Designing a Minibinder for a Streptomyces Primase/Polymerase Domain Protein

The target is a Streptomyces protein containing a bifunctional DNA primase/polymerase N-terminal domain, and the sequence here may be only one domain of it. The site is mainly helical, with adjoining loops. The binder is a 93-residue miniprotein.

Target sequence: MPTNALPWTLPADCSVRMLPAGRWWDAVHVPRALGEHALRLLGDATGAVIDDPGGKRLAWLVEPGAADLWDMSRLPRVELRGSATFIYVPGVDRTEGPGVHWRVPLAPGRYLTEPAFLLAVLQMATRVAR

Starting binder: SKRDKGFNAFLKIMERMLDRIEEEFKDFKDEDDDEDSKESFKDFAQDLWQIFLQLAPRYPKIGKGSGSSDSEYFSRLFKGLEKFRDLIEEIEQ

Backbone model:
């Protein structure tokens, strides 16, 4: 059994597909400008990050339900995708545009970002970006 | 160990945030004396202090050793928290 094959990842020859959020992860969609700051602050602590150039957004993957209690009023334009929503997921080797691709590829054995770290850097990035 | 990896990531993020706060405070101190700028910077620093307080409980168990290799990580954390406390106190003067 391949230990690197996650049940939700797409093969390298697959371009992009819609997958349900809420099952393996929730997605945190962040405007690109804010997300670039968050990436800088997270450094190598980040998990995988999906880039959607058409929507000008970056998406982080977090443990399902982990962001449910976040105070979204302090995170303008940040959107949570959980149960009853879908997100576009690129194939595992799709790391360039055009279209949806991995800005930060899946790390060996790890793809989720620690929710507390992500919240902290997004709050900081919101303050700095103003 | 797994304990070191998580705590080290926390320390790196905290250090980057503290560096950013110090940069903002330096610019504030050099350029502007008005009350709105002081209040905005106080809100910014207090928000980040609350973020640190939210993160700290996640790591006390990681950092509690029986008196061995964890002292470097505690020292870095403690120094970061003292620096942050000192910065907040200076702003409130």
């Amino acid at each position: 059994m391949p230990t690197n094959a996650l049940p939700w990842t797409l093969p390298a020859d697959c371009s992009v597909r819609m997958l349900p959020a809420g099952r393996w992860w929730d997605a945190v969609h962040v405007p690109r400008a804010l997300g670039e700051h968050a990436l800088r602050l997270l450094g190598d602590a980040t998990g995988a990050v999906i880039d959607d150039p058409g929507g000008k957004r970056l998406a982080w993957l977090v443990e399902p339900g982990a962001a449910d209690l976040w105070d979204m009023s302090r995170l303008p334009r940040v959107e949570l995708r959980g149960s009853a929503t879908f997100i576009y997921v690129p194939g595992v080797d799709r790391t360039e545009g055009p279209g949806v691709h991995w800005r930060v590829p899946l790390a060996p054995g790890r793809y989720l970002t620690e929710p507390a770290f992500l919240l902290a850097v997004l709050q900081m990035a919101t303050r700095v970006a103003r | 160990s797994k304990r070191d990896k998580g705590f080290n990531a926390f320390l790196k993020i905290m250090e980057r945030m503290l560096d950013r706060i110090e940069e903002e405070f330096k610019d504030f101190k050099d350029e502007d004396d008005d009350e709105d700028s002081k209040e905005s910077f106080k809100d910014f620093a207090q928000d980040l202090w609350q973020i640190f307080l939210q993160l700290a409980p996640r790591y006390p168990k990681i950092g509690k050793g029986s008196g061995s290799s964890d002292s470097e990580y505690f020292s870095r954390l403690f120094k970061g928290l003292e620096k942050f406390r000192d910065l907040i106190e200076e702003i409130e003067q």

All structures and outcomes described here are computational predictions, not measurements. Each candidate is made from the best design so far, called the reference, and compared with it. Mutations are always in the binder. The first reference is the starting design, which has no reliably predicted position on the target.

1. The first candidate changes Phe10 to Gln and Ile13 to Leu in the binder's first helix, and Leu55 to Phe in its second. None has an established contact. Introduced into the reference, the mutations produce no net change in predicted binding. The binder's placement remains uncertain, so little can be learned about any one side chain, and the starting design stays.

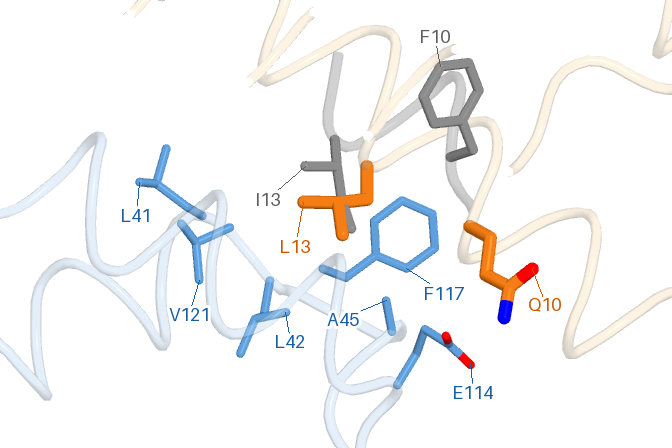
Ile13 to Leu and Phe10 to Gln near target Leu42, Ala45 and Phe117, with old side chains gray, new ones orange and target residues blue. Throughout, dashed lines are the polar contacts of just the one model drawn; the text counts only contacts that most of the models share.

2. Phe10 goes to Ala and Asp47, in the second helix, to Tyr, again with no known partners. In this mutant, predicted binding is diminished. One mutation removes an aromatic ring and the other replaces a charge with one, but there is no dependable complex to explain the decline. Neither is kept.

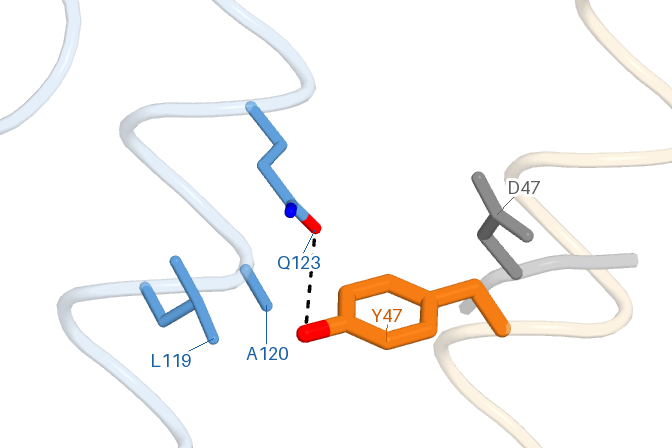
Asp47 to Tyr near target Leu119, Ala120 and Gln123, with the old binder laid onto the new pose.

3. Gly6 in the first helix becomes Glu, while Ser40 and Arg58 in the second become Glu and Tyr. None has a defined contact beforehand. Set against the reference, the variant is predicted to be superior, and a definite interface appears. Tyr58 hydrogen-bonds to target Glu114 and rests against it and Ala116, and Glu40 forms a salt bridge with target Arg130. These gains, perhaps helped by replacing a flexible glycine in a helix, may outweigh the like charge that Glu6 brings near target Glu114. All three mutations enter the reference.

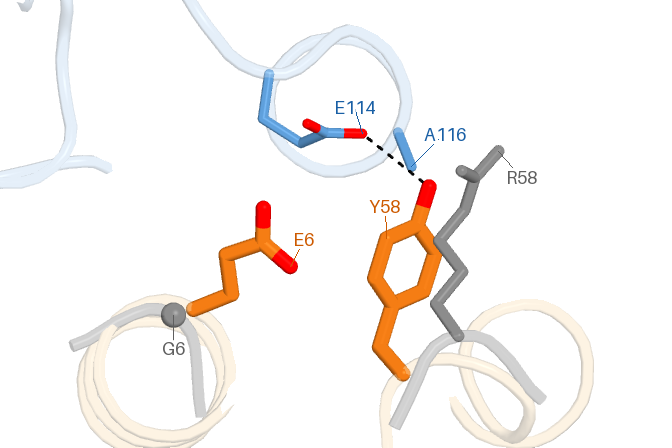
Arg58 to Tyr and Gly6 to Glu, with target Glu114 and Ala116.

4. Arg20, lying against target Met124 and Val128 from the first helix, changes to Thr. Asp47, which leans on target Arg127 and forms a salt bridge with it, changes to Asn. Together they produce a loss in predicted binding, and the binder's position becomes uncertain. Asn cannot pair charges with arginine, and Thr puts a hydroxyl near a nonpolar surface, so either could be responsible. The candidate is dropped.

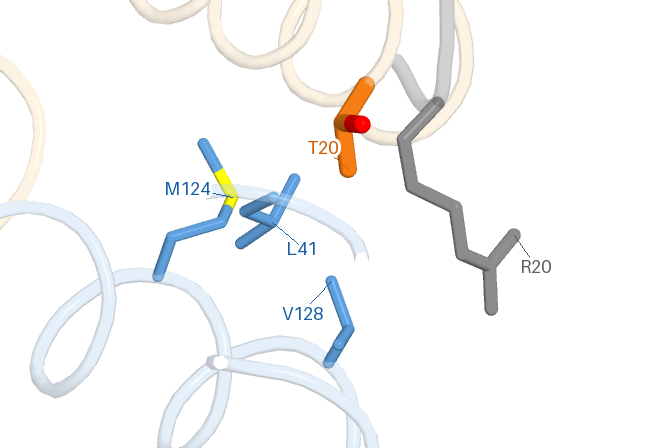
Arg20 to Thr, with target Leu41, Met124 and Val128.

5. Ala9, touching target Ala45, becomes Lys. Leu55, against target Ala116 and Ala120, becomes Ala, and Tyr58, hydrogen-bonded to target Glu114, becomes Phe. Predicted binding is greatly diminished, and no reliable arrangement remains. Lysine may crowd a close approach, alanine may leave a gap, and phenylalanine lacks the bonding hydroxyl. These effects cannot be separated, and the reference stands.

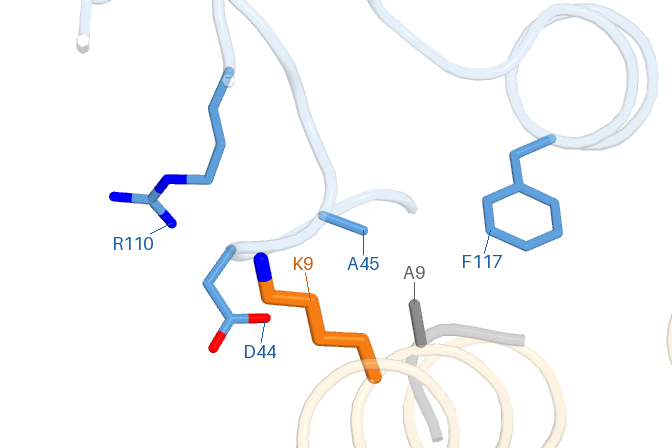
Ala9 to Lys, with target Asp44, Ala45, Arg110 and Phe117.

6. Ile21, which contacts target Met124 from the first helix, changes to His. Phe44, which contacts target Arg127 and Val128 from the second, changes to Tyr. Compared with the reference, the variant is predicted to be far inferior, with no settled position. Both mutations bring polar groups to largely hydrophobic contacts, where giving up water is probably costly. Both are discarded.

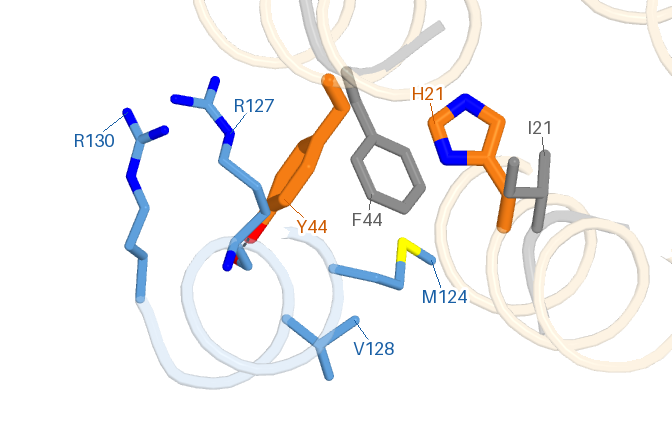
Phe44 to Tyr and Ile21 to His, with target Met124, Arg127, Val128 and Arg130.

7. Ile13, against target Leu42, Ala45 and Phe117, becomes Leu, as does Phe44, against target Arg127 and Val128. The pair produces a large gain in predicted binding. Leu13 retains only target Phe117 and Leu44 only target Arg127, but contacts form elsewhere: binder Ala9 reaches target Asp44, and binder Glu24 and Leu48 reach target Val128. The leucines may let both helices seat more closely. Ile13 to Leu also appeared in the first candidate, among other mutations and without benefit, so neither leucine can be credited alone. This becomes the reference.

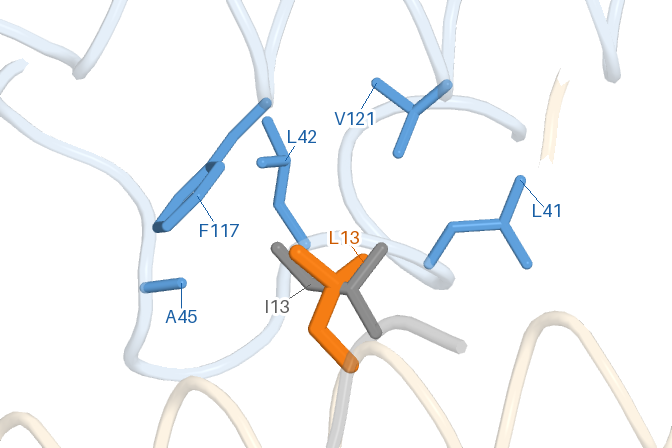
Ile13 to Leu, with target Leu41, Leu42, Ala45, Phe117 and Val121.

8. Phe10, against target Phe117, changes to Arg. Arg16, which lies along target Leu41 and hydrogen-bonds to its backbone, changes to Tyr. Asp43, just grazing target Arg127, changes to Thr. Predicted binding is sharply diminished, and the complex is no longer well defined. Likely costs are a charge in place of an aromatic contact and the loss of arginine's long, flexible hydrogen-bond donor. None is retained.

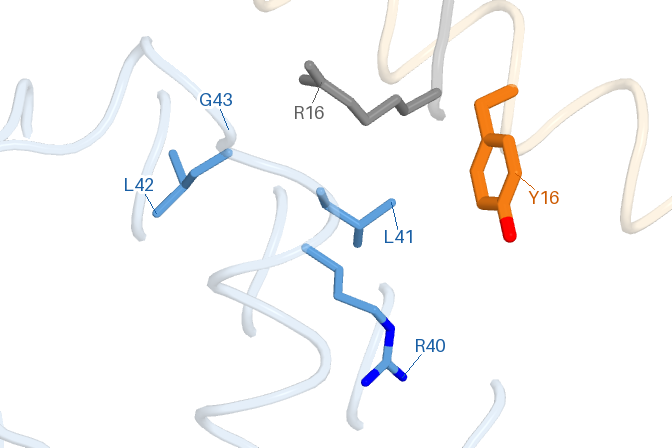
Arg16 to Tyr near target Arg40, Leu41, Leu42 and Gly43, with the variant laid onto the earlier design's pose.

9. Leu48, touching target Met124, Arg127 and Val128, becomes Phe. Tyr58, which hydrogen-bonds to target Glu114 and also contacts Ala116 and Phe117, reverts to Arg. Against the reference, predicted binding is inferior. Phe48 keeps only target Met124, while Arg58 exchanges the ring's packing for a salt bridge with target Glu114. Binder Lys12 pairs with target Asp44, and binder Glu6 meets target Phe117 but nears the like-charged Glu114. Binder Ala9 loses its contacts and Arg16 its backbone bond. The new salt bridges apparently cannot repay the poorer fit, and the reference is unchanged.

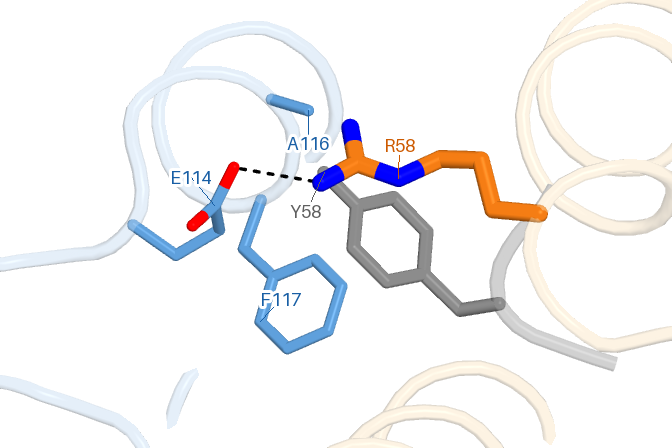
Tyr58 to Arg, with target Glu114, Ala116 and Phe117.

10. Leu13, against target Phe117, changes to Phe, and Asp43, at the fringe of target Arg127, to Ser. Ile51, which covers target Ala120, Gln123 and Met124, changes to Val. These mutations produce a large loss in predicted binding and leave the placement unresolved. A ring may be too bulky at position 13, and valine too short at 51. The candidate is set aside.

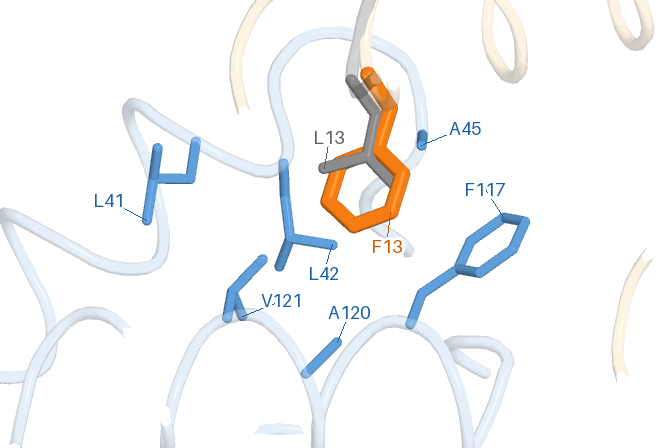
Leu13 to Phe, with target Leu42, Ala45, Phe117 and Val121.

11. Leu13, the partner of target Phe117, becomes Val, and Arg16, bonded to the backbone of target Leu41, becomes Glu. Predicted binding is greatly diminished, with no trustworthy position for the binder. Valine has less reach than leucine, and a glutamate carboxylate cannot donate a hydrogen bond to a backbone carbonyl. Either may loosen the first helix, and neither is kept.

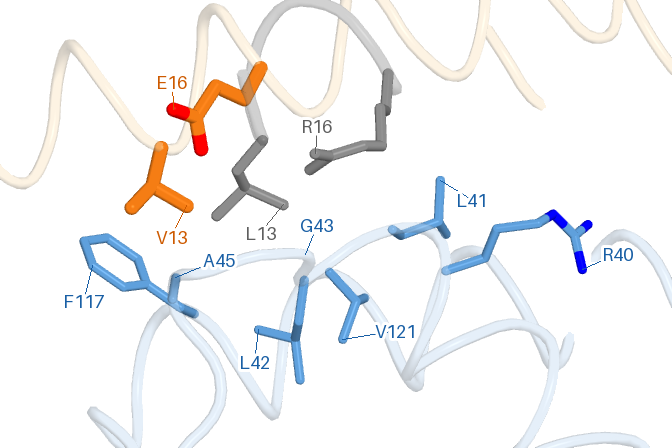
Leu13 to Val and Arg16 to Glu, with target Arg40, Leu41, Leu42 and Phe117.

12. Ala9, now touching target Asp44 and Ala45, changes to Lys, and Asp47, paired with target Arg127, changes to Tyr. The variant is predicted to be far inferior to the reference, and its position is again uncertain. A nearby target aspartate might seem to invite lysine, but there may be too little room, and tyrosine forfeits the salt bridge. Each mutation has now appeared in two declining candidates, though never alone. The reference holds.

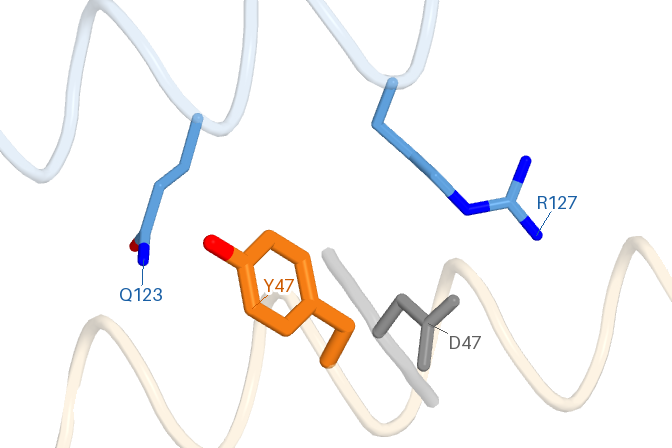
Asp47 to Tyr near target Gln123 and Arg127, with the variant laid onto the earlier design's pose.

13. Lys2, which brushes target Gly109, becomes Asn. Ile21, against target Met124, becomes Leu, and Gln54, hydrogen-bonded to target Gln123, becomes Glu. They produce a large loss in predicted binding, although the binder stays docked. Leu21 still meets target Met124, but Asn2 and Glu54 make no lasting contact, and binder Asp47 no longer packs against target Arg127. Losing the glutamine's hydrogen bond is a plausible cause, though the contacts do not fully explain so large a drop. The candidate is rejected.

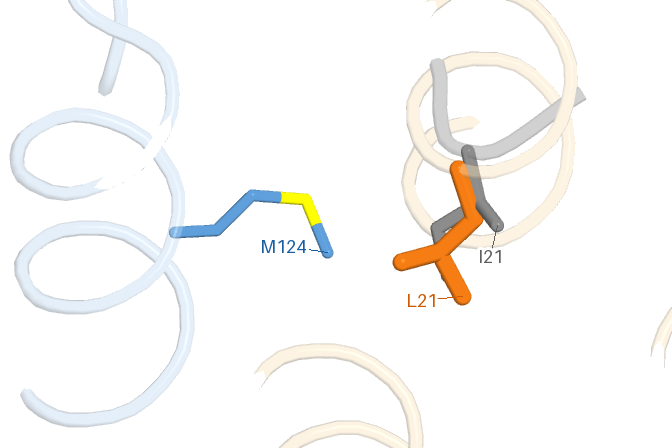
Ile21 to Leu, with target Met124.

14. Arg20, against target Met124 and Val128, changes to Val, and Asp27, which has no persistent target contact, changes to Ala. In this mutant, predicted binding is enhanced. Val20 touches only target Met124 and Ala27 stays clear of the target, so neither gains a contact that explains the result. Valine may suit this hydrophobic surface better than charged arginine or the polar threonine tried earlier, and alanine may steady the helix. Both enter the reference.

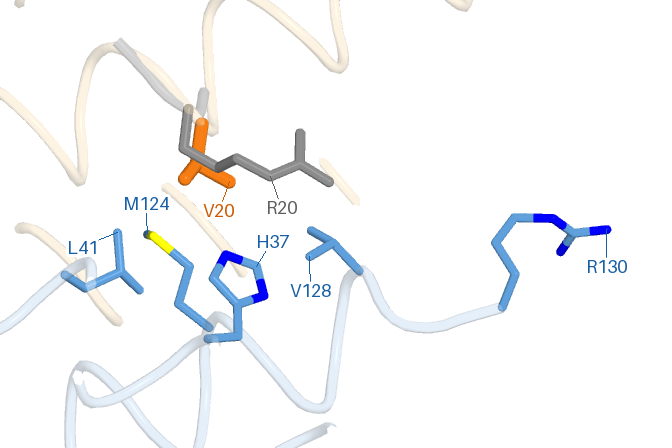
Arg20 to Val, with target Leu41, Met124, Val128 and Arg130.

15. Asn8 in the first helix becomes Ala, and the binder's Ala45 in the second becomes Thr. Neither has a steady partner on the target. Set against the reference, the variant's predicted binding is essentially indistinguishable. The new side chains also stay out of the interface, which probably explains the tolerance. The reference is retained.

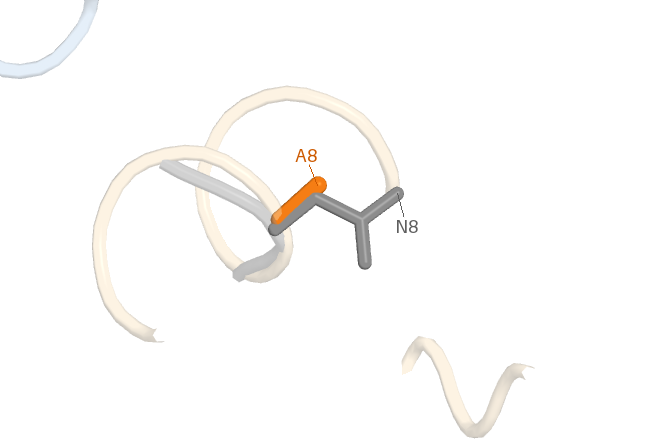
Asn8 to Ala, with no target residue close enough to be drawn.

16. Lys12, without a steady contact, changes to Arg. Asp47, salt-bridged to target Arg127, changes to Asn, and Ile51, against target Ala120, Gln123 and Met124, changes to Val. The mutations produce a loss in predicted binding, and the binder shifts. Arg12 remains free, Asn47 touches target Ala120 and hydrogen-bonds to Gln123, and Val51 moves to target Phe117. Binder Phe10, Leu13 and Met17 find new partners, but binder Leu48 leaves target Met124 and Arg127, and binder Arg16 loses a bond to the backbone of target Arg40. The salt bridge and the larger isoleucine may help hold the helices in register. None of the mutations is kept.

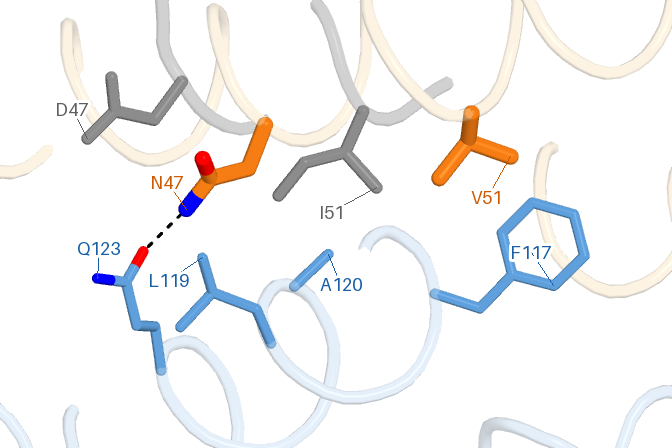
Ile51 to Val and Asp47 to Asn near target Phe117, Ala120 and Gln123, with the old binder laid onto the new pose.

17. Leu13, against target Phe117, becomes Tyr, and Leu44, against target Arg127, becomes Ser. Tyr58, now resting on target Ala116 and Phe117, becomes Phe. Predicted binding is greatly diminished, and the binder cannot be placed reliably. Tyrosine may crowd position 13, as phenylalanine may have, while serine removes most of the nonpolar surface at 44. The contribution of Phe58 is unresolved, and the reference stays.

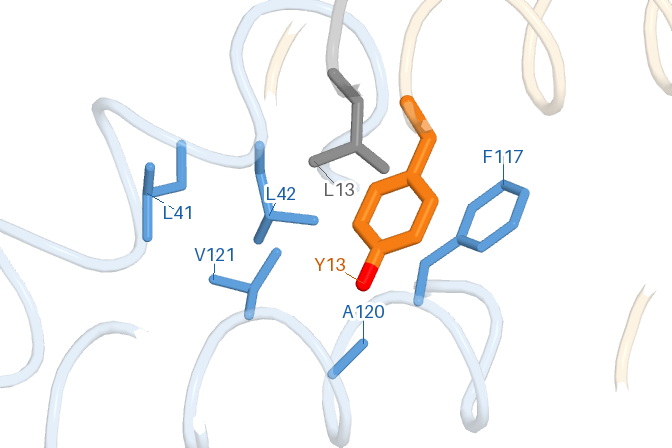
Leu13 to Tyr, with target Leu41, Leu42, Phe117 and Val121.

The best design overall is candidate 14, which has a confidently modelled interface and is predicted to bind far better than the start. It carries Gly6 to Glu, Ile13 to Leu, Arg20 to Val, Asp27 to Ala, Ser40 to Glu, Phe44 to Leu and Arg58 to Tyr.

Final binder: SKRDKEFNAFLKLMERMLDVIEEEFKAFKDEDDDEDSKEEFKDLAQDLWQIFLQLAPYYPKIGKGSGSSDSEYFSRLFKGLEKFRDLIEEIEQ

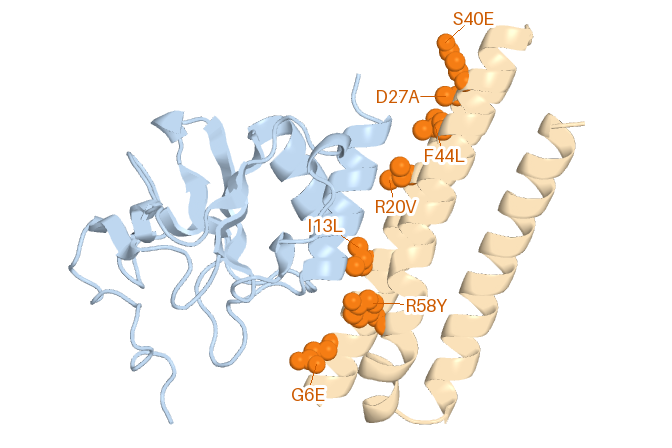
The final complex, with the target pale blue, the binder pale orange and side chains that differ from the start as orange spheres.

For this target, the predictions favor two helices that cover a hydrophobic strip running through target Ala116, Phe117, Ala120, Met124 and Val128. In the binder's first helix, Phe10 and Leu13 meet target Phe117, while Met17, Val20 and Ile21 gather around target Met124. In the second, Leu44, Leu48, Ile51 and Leu55 supply medium-sized aliphatic side chains, and Tyr58 lays a ring against target Ala116 and Phe117. At the edges, the models favor a small residue at binder position 9, Arg16 bonding to the backbone of target residues 40 to 42, Asp47 pairing with target Arg127, and Gln54 bonding to target Gln123.

Because every candidate combines mutations, the cautions are inferences. The predictions argue against rings at binder positions 13 and 48, shorter side chains at 13, 51 and 55, polar groups at 10, 21 and 44, and lysine at 9. They also disfavor replacing Arg16, Asp47 or Gln54, or giving up close packing for additional salt bridges.